The target is the ribonuclease VapC.

Target sequence: MTRFLLDTNVISDLFRGHAEVMAGFRRHAPQDLGISTLTVMEIEYGMERQPQARKKFGELWEGLQADLTLLPFEAPDARHTAQIRAALAAAGTPIGPFDLQLAGTARARRLTLITHNTAEFARVPDLKWQDWRTD

Starting minibinder sequence: GVRSELWGVLPGLNRNQRIALIISIARMIRILDKSGRPEPSDEAIAQLEELVRTLRAMAADPETTLEEVEAVLAEYERRLEAIVAR

Folding the sequences together gives this model.
Amino acid sequence: MTRFLLDTNVISDLFRGHAEVMAGFRRHAPQDLGISTLTVMEIEYGMERQPQARKKFGELWEGLQADLTLLPFEAPDARHTAQIRAALAAAGTPIGPFDLQLAGTARARRLTLITHNTAEFARVPDLKWQDWRTD
Amino acid sequence: GVRSELWGVLPGLNRNQRIALIISIARMIRILDKSGRPEPSDEAIAQLEELVRTLRAMAADPETTLEEVEAVLAEYERRLEAIVAR
């Protein structure tokens, strides 16, 4: 059962061999780990821009996609995204649209978001998050 | 090369074992990059070839546990660290 939603930077940190992020992956069963289709888009875009990154990491990336849970953006995620956007706009502390969708997905599905962008996500009401870089 | 052979082991492993191997390959890439060499040394290649043979045997054995795969991967990570440090 998926329990965690990994932010794009978590995948990038794995490619860079970040020790604490790698330890995070080792602590959890793969069926507990999910990635958003937004993360797929971001990683694929990076590799389209830099063919050498695909040469070096493409097989690793394909392996991760095959074994982690893919989480598409759905209507309940969109409802929570709208609620979060409204709350943050009223507070005068907006966050970017991809971060909103990620937060909405995590909250709607009761997942813990794994991210290093903790200052921004800490402002989101009723969102669970952890930072593997410092934990 | 030996890198392609490591990736070739993945289909024979179960999901948890595949993720363990994927994580270990990412670590081994970083270990080898620290050497500053454009290619791994002959000693490093020999260790990776031995790892491939070991993992293939483990993938063929239905009794192999995740813990056993992780222990083998950790051992070869340590061996590569030692080779690169010389």

Every structure and binding outcome here is a prediction from a modeled interface, not a measurement.

## Candidate 1: R18E

Binder Arg18, on helix 2, lies against target Asp67 and forms a salt bridge with it. Our calculations indicate that R18E disfavors complex formation relative to the starting design, which remains the incumbent. The variant cannot be placed reliably on the target, so its contacts are unknown. The likely cause is that the swap removes the salt bridge and brings one carboxylate toward another.

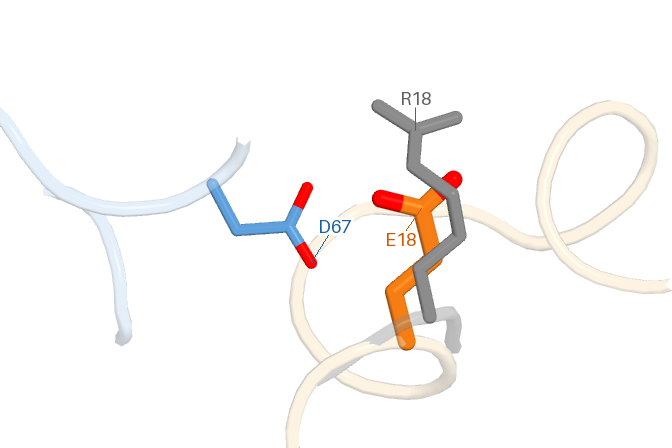
R18E is shown beside target Asp67, with the old side chain in gray, the new one in orange and the target in blue. Dashes in these pictures mark polar contacts in a single prediction; the text counts only contacts that most of the models share.

## Candidate 2: R15H+I23L

Both swaps fall on helix 2, where binder Arg15 touches target Gln31 and Asp67, hydrogen-bonding to the Asp67 backbone, and binder Ile23 rests on target Met22, Phe25 and Arg26. Predicted binding after R15H+I23L is about unchanged, and neither swap is kept.

Leu23 meets the same partners as isoleucine, while His15 touches only target Pro30. Binder Ser4 gains a hydrogen bond to target Glu59, but binder Asn16 and Ile19 lose contact with target Pro30 and Asp67, respectively. These shifts may offset one another or simply matter little.

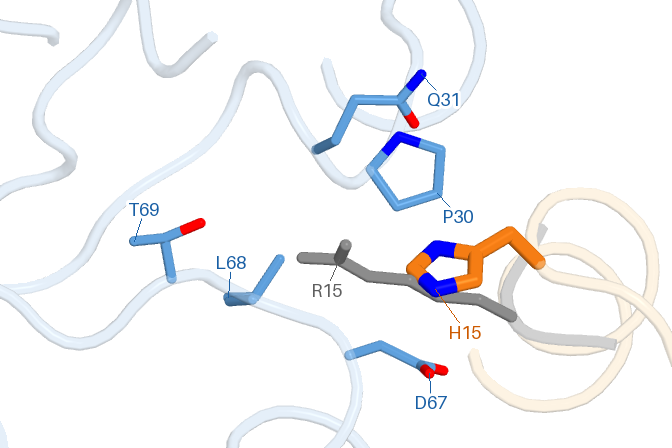
R15H is shown with target Pro30, Gln31, Asp67, Leu68 and Thr69.

## Candidate 3: R18Q+I19E

These swaps replace binder Arg18, the salt-bridge partner of target Asp67, and its neighbor Ile19, which contacts target Pro30 and Asp67. Our model suggests that R18Q+I19E hinders recognition of the target, so the incumbent stays. No dependable bound arrangement emerges. Losing a positive charge and exchanging a nonpolar side chain for an acid could both be costly near Asp67, but their effects cannot be separated here.

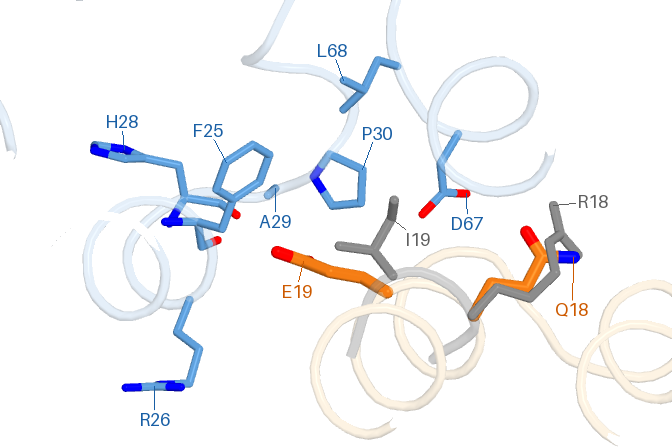
R18Q+I19E is shown with nearby target residues, including Phe25, Pro30, Asp67 and Leu68.

## Candidate 4: R15K

Lysine keeps the positive charge of binder Arg15, which reaches target Gln31 and Asp67 and donates a hydrogen bond to the latter's backbone. Binding with R15K is predicted to hold, and the swap is not adopted. Lys15 lies against target Pro30 and Asp67 without the hydrogen bond, which suggests that this bond is dispensable.

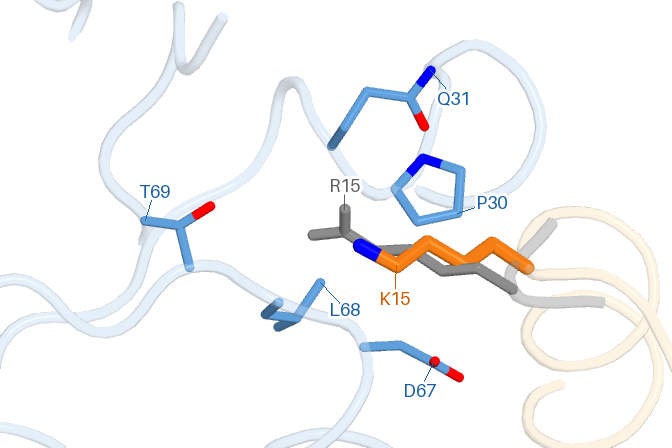
R15K is shown among target residues that include Pro30, Gln31 and Asp67.

## Candidate 5: R15E

This swap reverses the charge of binder Arg15 next to target Gln31 and Asp67. The computed binding call for R15E is a loss, and arginine stays. The model finds no trustworthy placement for the variant. Since lysine is tolerated here, as is the largely neutral histidine alongside I23L, repulsion from Asp67 is a likelier explanation than a strict need for arginine.

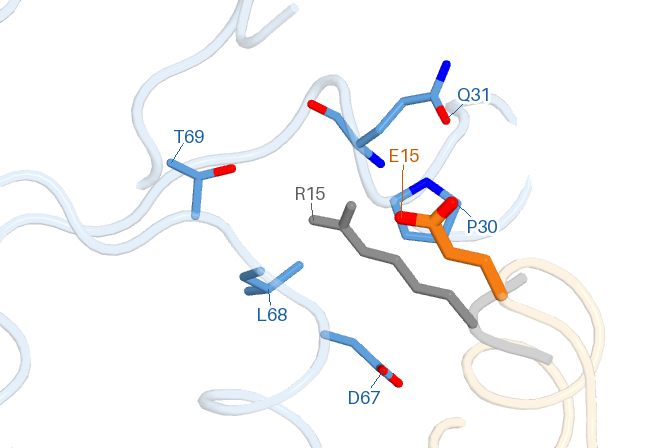
R15E is shown with target Pro30, Gln31 and the stretch from Asp67 to Thr69.

## Candidate 6: R18Y

An uncharged aromatic ring replaces binder Arg18, which pairs with target Asp67. For the R18Y variant, predicted binding shows a loss relative to the incumbent, and the swap is dropped. The bound geometry is too uncertain to assign contacts. Tyrosine adds no negative charge, so the missing salt bridge, common to the glutamate, glutamine and tyrosine variants, is a plausible cause.

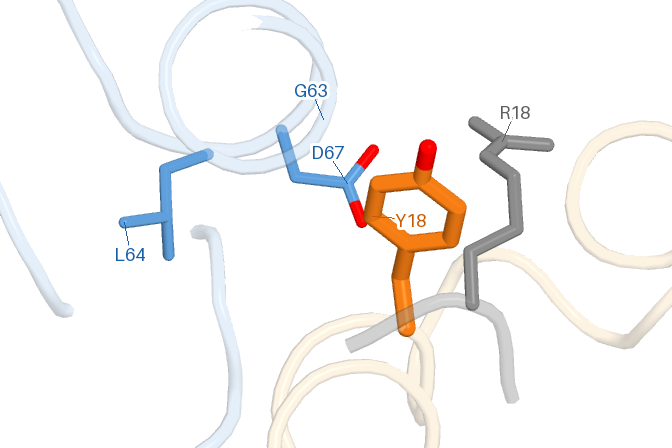
R18Y is shown with target Gly63, Leu64 and Asp67.

## Candidate 7: I23D

Binder Ile23 sits against target Met22, Phe25 and Arg26, and the swap makes it short and acidic. Our calculations indicate that I23D disfavors complex formation, so isoleucine is retained. The variant has no reliable modeled position on the target. Stripping water from a carboxylate beside methionine and phenylalanine probably costs more than Arg26 could repay, which fits the tolerance of nonpolar leucine in candidate 2.

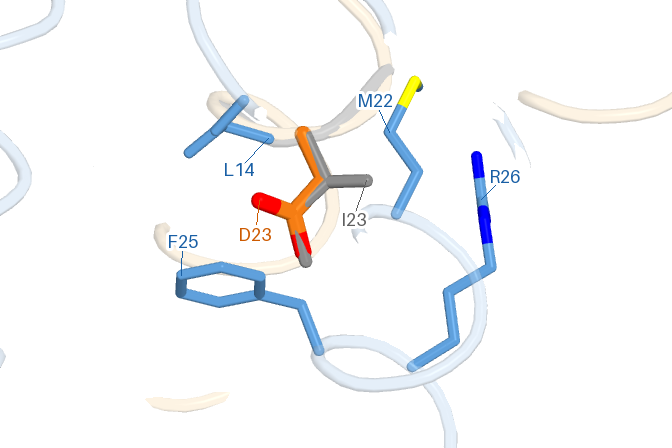
The I23D variant is laid onto the incumbent's pose, with target Leu14, Met22, Phe25 and Arg26.

## Candidate 8: I19Y

Binder Ile19, on helix 2, touches target Pro30 and Asp67, and here becomes the larger tyrosine. Predicted binding after I19Y is greatly improved, and this candidate becomes the incumbent.

Tyr19 nestles among target Phe25, Pro30, Leu33 and Leu68 and hydrogen-bonds to the Phe25 backbone. The ring appears to fill a nonpolar pocket that isoleucine cannot fully reach, while the backbone offers a partner for its hydroxyl. Elsewhere, binder Ala26 gains contact with target Leu14, and binder Arg27 no longer sits close to the like charge of target Arg26, both of which may help.

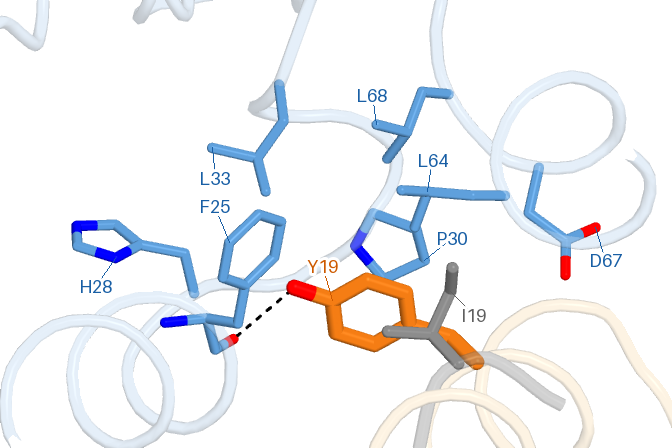
I19Y is shown with surrounding target residues, including Phe25, Pro30, Leu33 and Leu68.

## Candidate 9: N16F+I22L

On helix 2 of the new incumbent, Asn16 touches target Pro30, and Ile22 lies on target Leu60 and Gly63. Our model suggests that N16F+I22L hinders recognition of the target, and the pair is set aside.

Phe16 contacts target Pro30 and Gln31, and Leu22 keeps the partners of isoleucine. However, binder Tyr19 loses target Leu33, and binder Ala26 loses target Leu60. The bulky phenylalanine may disturb the seating of Tyr19, although neither swap is tested alone.

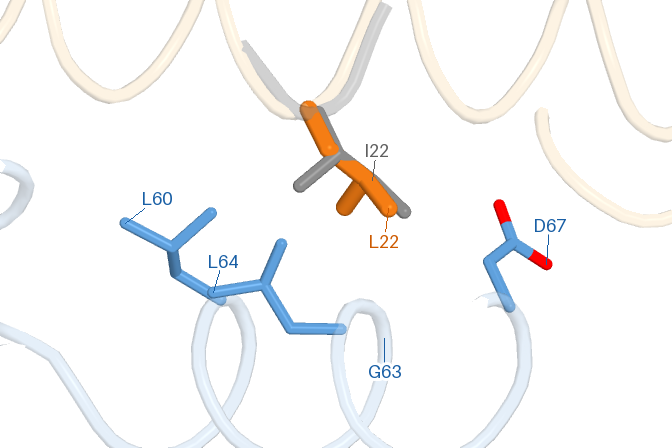
I22L is shown with target Leu60, Gly63, Leu64 and Asp67.

## Candidate 10: I22L+R27A

Binder Ile22, against target Leu60 and Gly63, again becomes leucine, while binder Arg27, which touches target Met22, is trimmed to alanine. Binding with I22L+R27A is predicted to improve, and both swaps enter the incumbent.

Leu22 now reaches target Leu64 as well, and Ala27 still meets Met22. Binder Arg3 loses a hydrogen bond to the backbone of target Lys55, and binder Ala26 loses target Leu60. Broader nonpolar packing and less positive charge in the region of target Arg26 could each contribute. Because I22L also occurs in the unfavorable candidate 9, the accompanying swap seems to matter, but neither swap here can take sole credit.

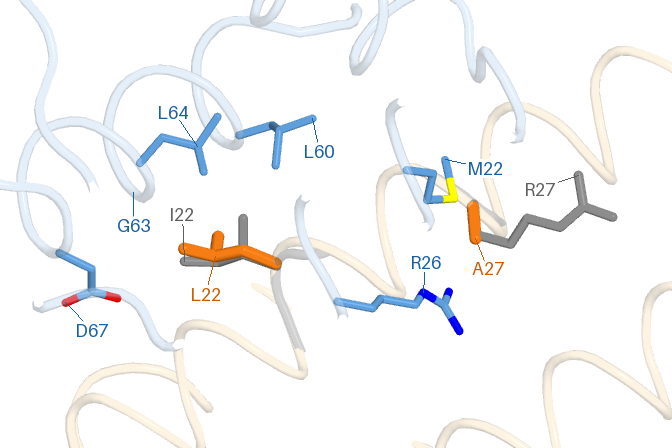
I22L+R27A is shown with target residues including Met22, Arg26, Leu60, Gly63 and Leu64.

## Candidate 11: W7Y

Binder Trp7, on helix 1, covers target Glu59 and Leu60 and hydrogen-bonds to Glu59. The computed binding call for W7Y is a gain, and the swap is carried forward. Tyr7 covers the same residues but bonds instead to the Leu60 backbone. The smaller ring may fit this surface better, and a main-chain partner may anchor it more firmly than a flexible glutamate does.

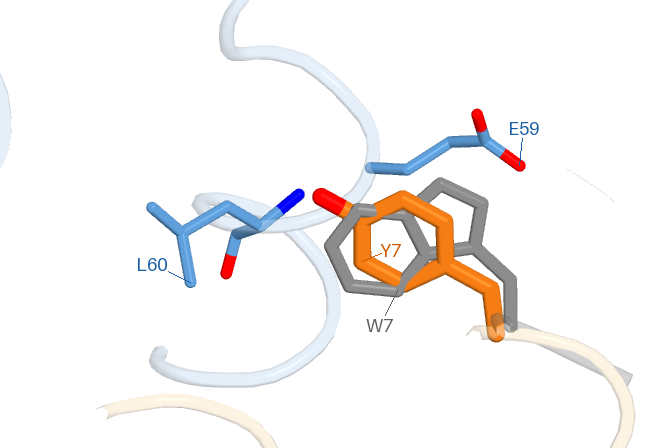
W7Y is shown with target Glu59 and Leu60.

## Candidate 12: R30K

Binder Arg30, farther along helix 2, leans on Gly17 in a target loop. For the R30K variant, predicted binding shows parity with the incumbent, which keeps arginine. Lys30 makes the same contact, so the guanidinium group seems to offer nothing that another long, basic side chain cannot.

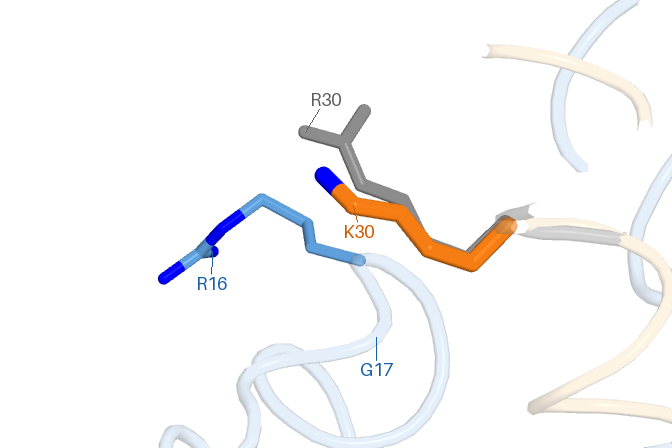
R30K is shown with target Arg16 and Gly17.

## Candidate 13: Y7K

A flexible, charged chain replaces binder Tyr7, which rests on target Glu59 and Leu60 and bonds to the Leu60 backbone. Our calculations indicate that Y7K disfavors complex formation, so tyrosine stays.

Lys7 still touches Glu59 and forms a salt bridge with target Glu62, while binder Ile29 picks up target Lys56. The packing and hydrogen bond from position 7 to Leu60 are gone. A surface charge pair, which must compete with water, probably cannot make up for a well-seated aromatic ring.

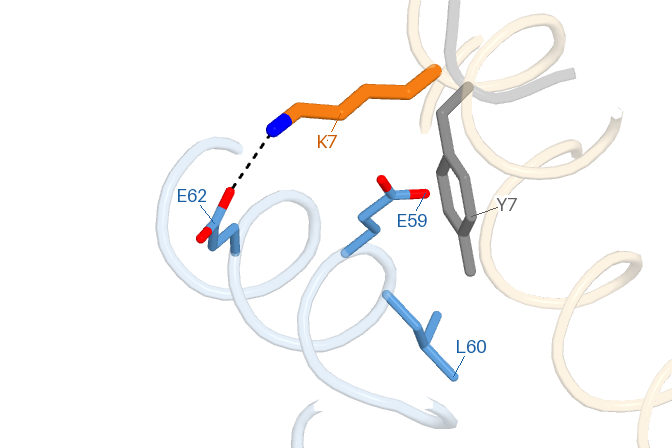
Y7K is shown with target Glu59, Leu60 and Glu62.

## Candidate 14: Y19W

Binder Tyr19 occupies the pocket lined by target Phe25, Pro30, Leu33 and Leu68, bonding to the Phe25 backbone. Predicted binding after Y19W is essentially unchanged, and the incumbent stands.

Trp19 keeps those interactions, extends to target Leu64 and Asp67, and adds a hydrogen bond to the backbone of target His28. Meanwhile, binder Asn16 and Arg18 lose their packing against target Pro30 and Asp67, respectively. The pocket appears to accept either ring, with the larger one perhaps gaining contact at its neighbors' expense.

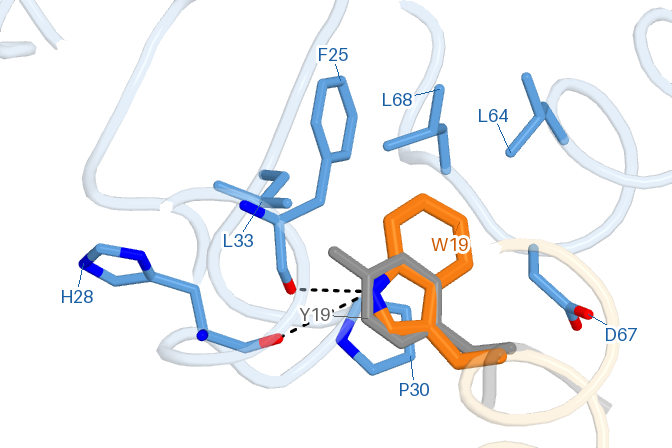
Y19W is shown with target Phe25, His28, Pro30, Leu33, Leu64, Asp67 and Leu68.

## Candidate 15: L22N+A27L

Binder Leu22 lies across Leu60, Gly63 and Leu64 of a target helix, and binder Ala27 touches target Met22. Our model suggests that L22N+A27L severely hinders recognition of the target, and neither swap is kept.

Asn22 remains against Leu60 and Gly63 but loses Leu64, while Leu27 still contacts Met22. A polar amide on this nonpolar patch is a likely source of the penalty, although crowding by the larger Leu27 cannot be excluded.

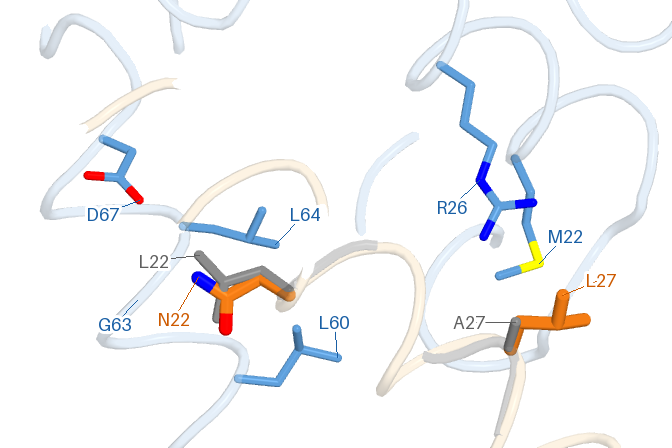
L22N+A27L is shown with target residues including Met22, Leu60, Gly63 and Leu64.

## Candidate 16: G8E

Binder Gly8 follows Tyr7 on helix 1 and has no consistent contact with the target. The computed binding call for G8E is no change, and glycine is retained. Glu8 also finds no lasting partner, which probably explains why the added size and charge matter so little.

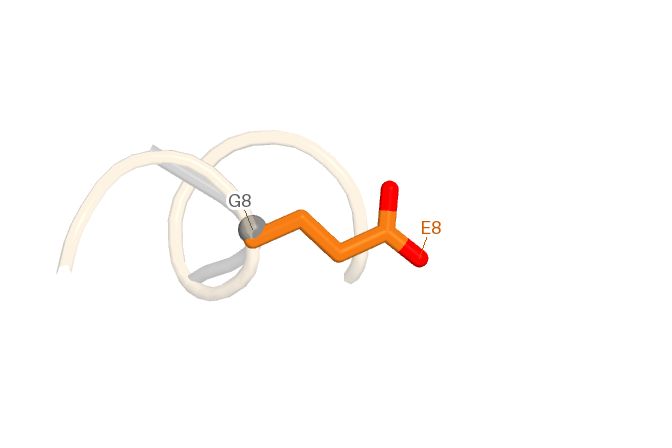
G8E is shown with no target residue close enough to be drawn.

## Candidate 17: N16D

Binder Asn16 rests against target Pro30, and aspartate offers a similar shape with a negative charge. For the N16D variant, predicted binding shows parity with the incumbent, so the swap is not adopted. Asp16 only grazes target Ala29, Pro30 and Gln31, suggesting that the asparagine contact contributes little.

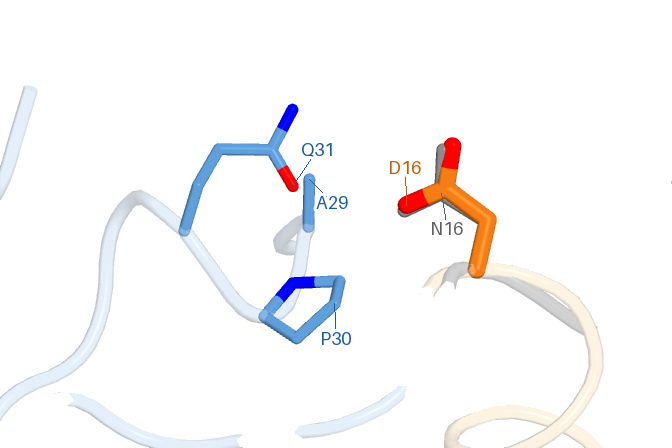
N16D is shown with target Ala29, Pro30 and Gln31.

## The resulting design

The best design overall is candidate 11, which carries W7Y+I19Y+I22L+R27A. It is predicted to bind far better than the starting design, and its interface is modeled with confidence.

Final sequence: GVRSELYGVLPGLNRNQRYALLISIAAMIRILDKSGRPEPSDEAIAQLEELVRTLRAMAADPETTLEEVEAVLAEYERRLEAIVAR

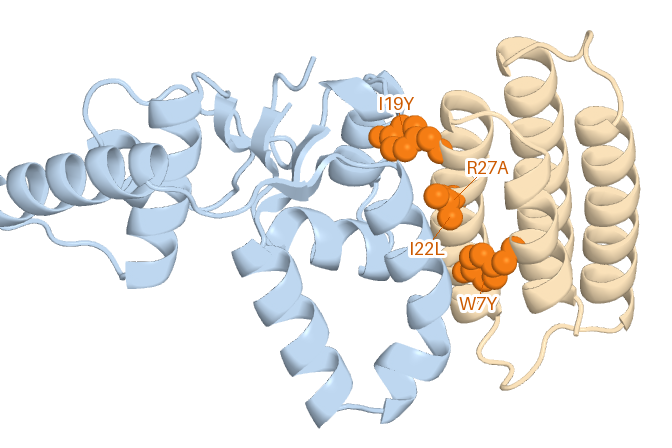
The whole final complex is shown with the target in pale blue, the binder in pale orange and the side chains that differ from the start as orange spheres.

## What the predictions favor

The predictions favor a binder whose helix 2 presents a nonpolar face flanked by complementary charges. At binder position 19, they prefer a large aromatic hydrogen-bond donor, tyrosine or tryptophan, to fill the pocket around target Phe25, Pro30, Leu33 and Leu68. Positions 22 and 23 suit aliphatic side chains, with binder Leu22 on target Leu60 and Leu64, and binder Ile23 on target Leu14 and Phe25. Alanine at position 27 is favored together with Leu22. On helix 1, position 7 does best as tyrosine, lying against target Leu60 and bonding to its backbone.

Around this core, binder Arg18 is preferred over every replacement tried, probably for its salt bridge with target Asp67. Binder Asp33 and Glu77 pair with target Lys56 and Arg26, respectively, though no swap tests their value. Binder positions 8, 15, 16 and 30 allow some variation.

The predictions argue against acids at binder positions 15, 18 and 23, and against trading the ring at position 7 for lysine. On the weaker evidence of paired swaps, they also discourage polar side chains at positions 19 and 22 that give up nonpolar packing, and a bulky ring at position 16.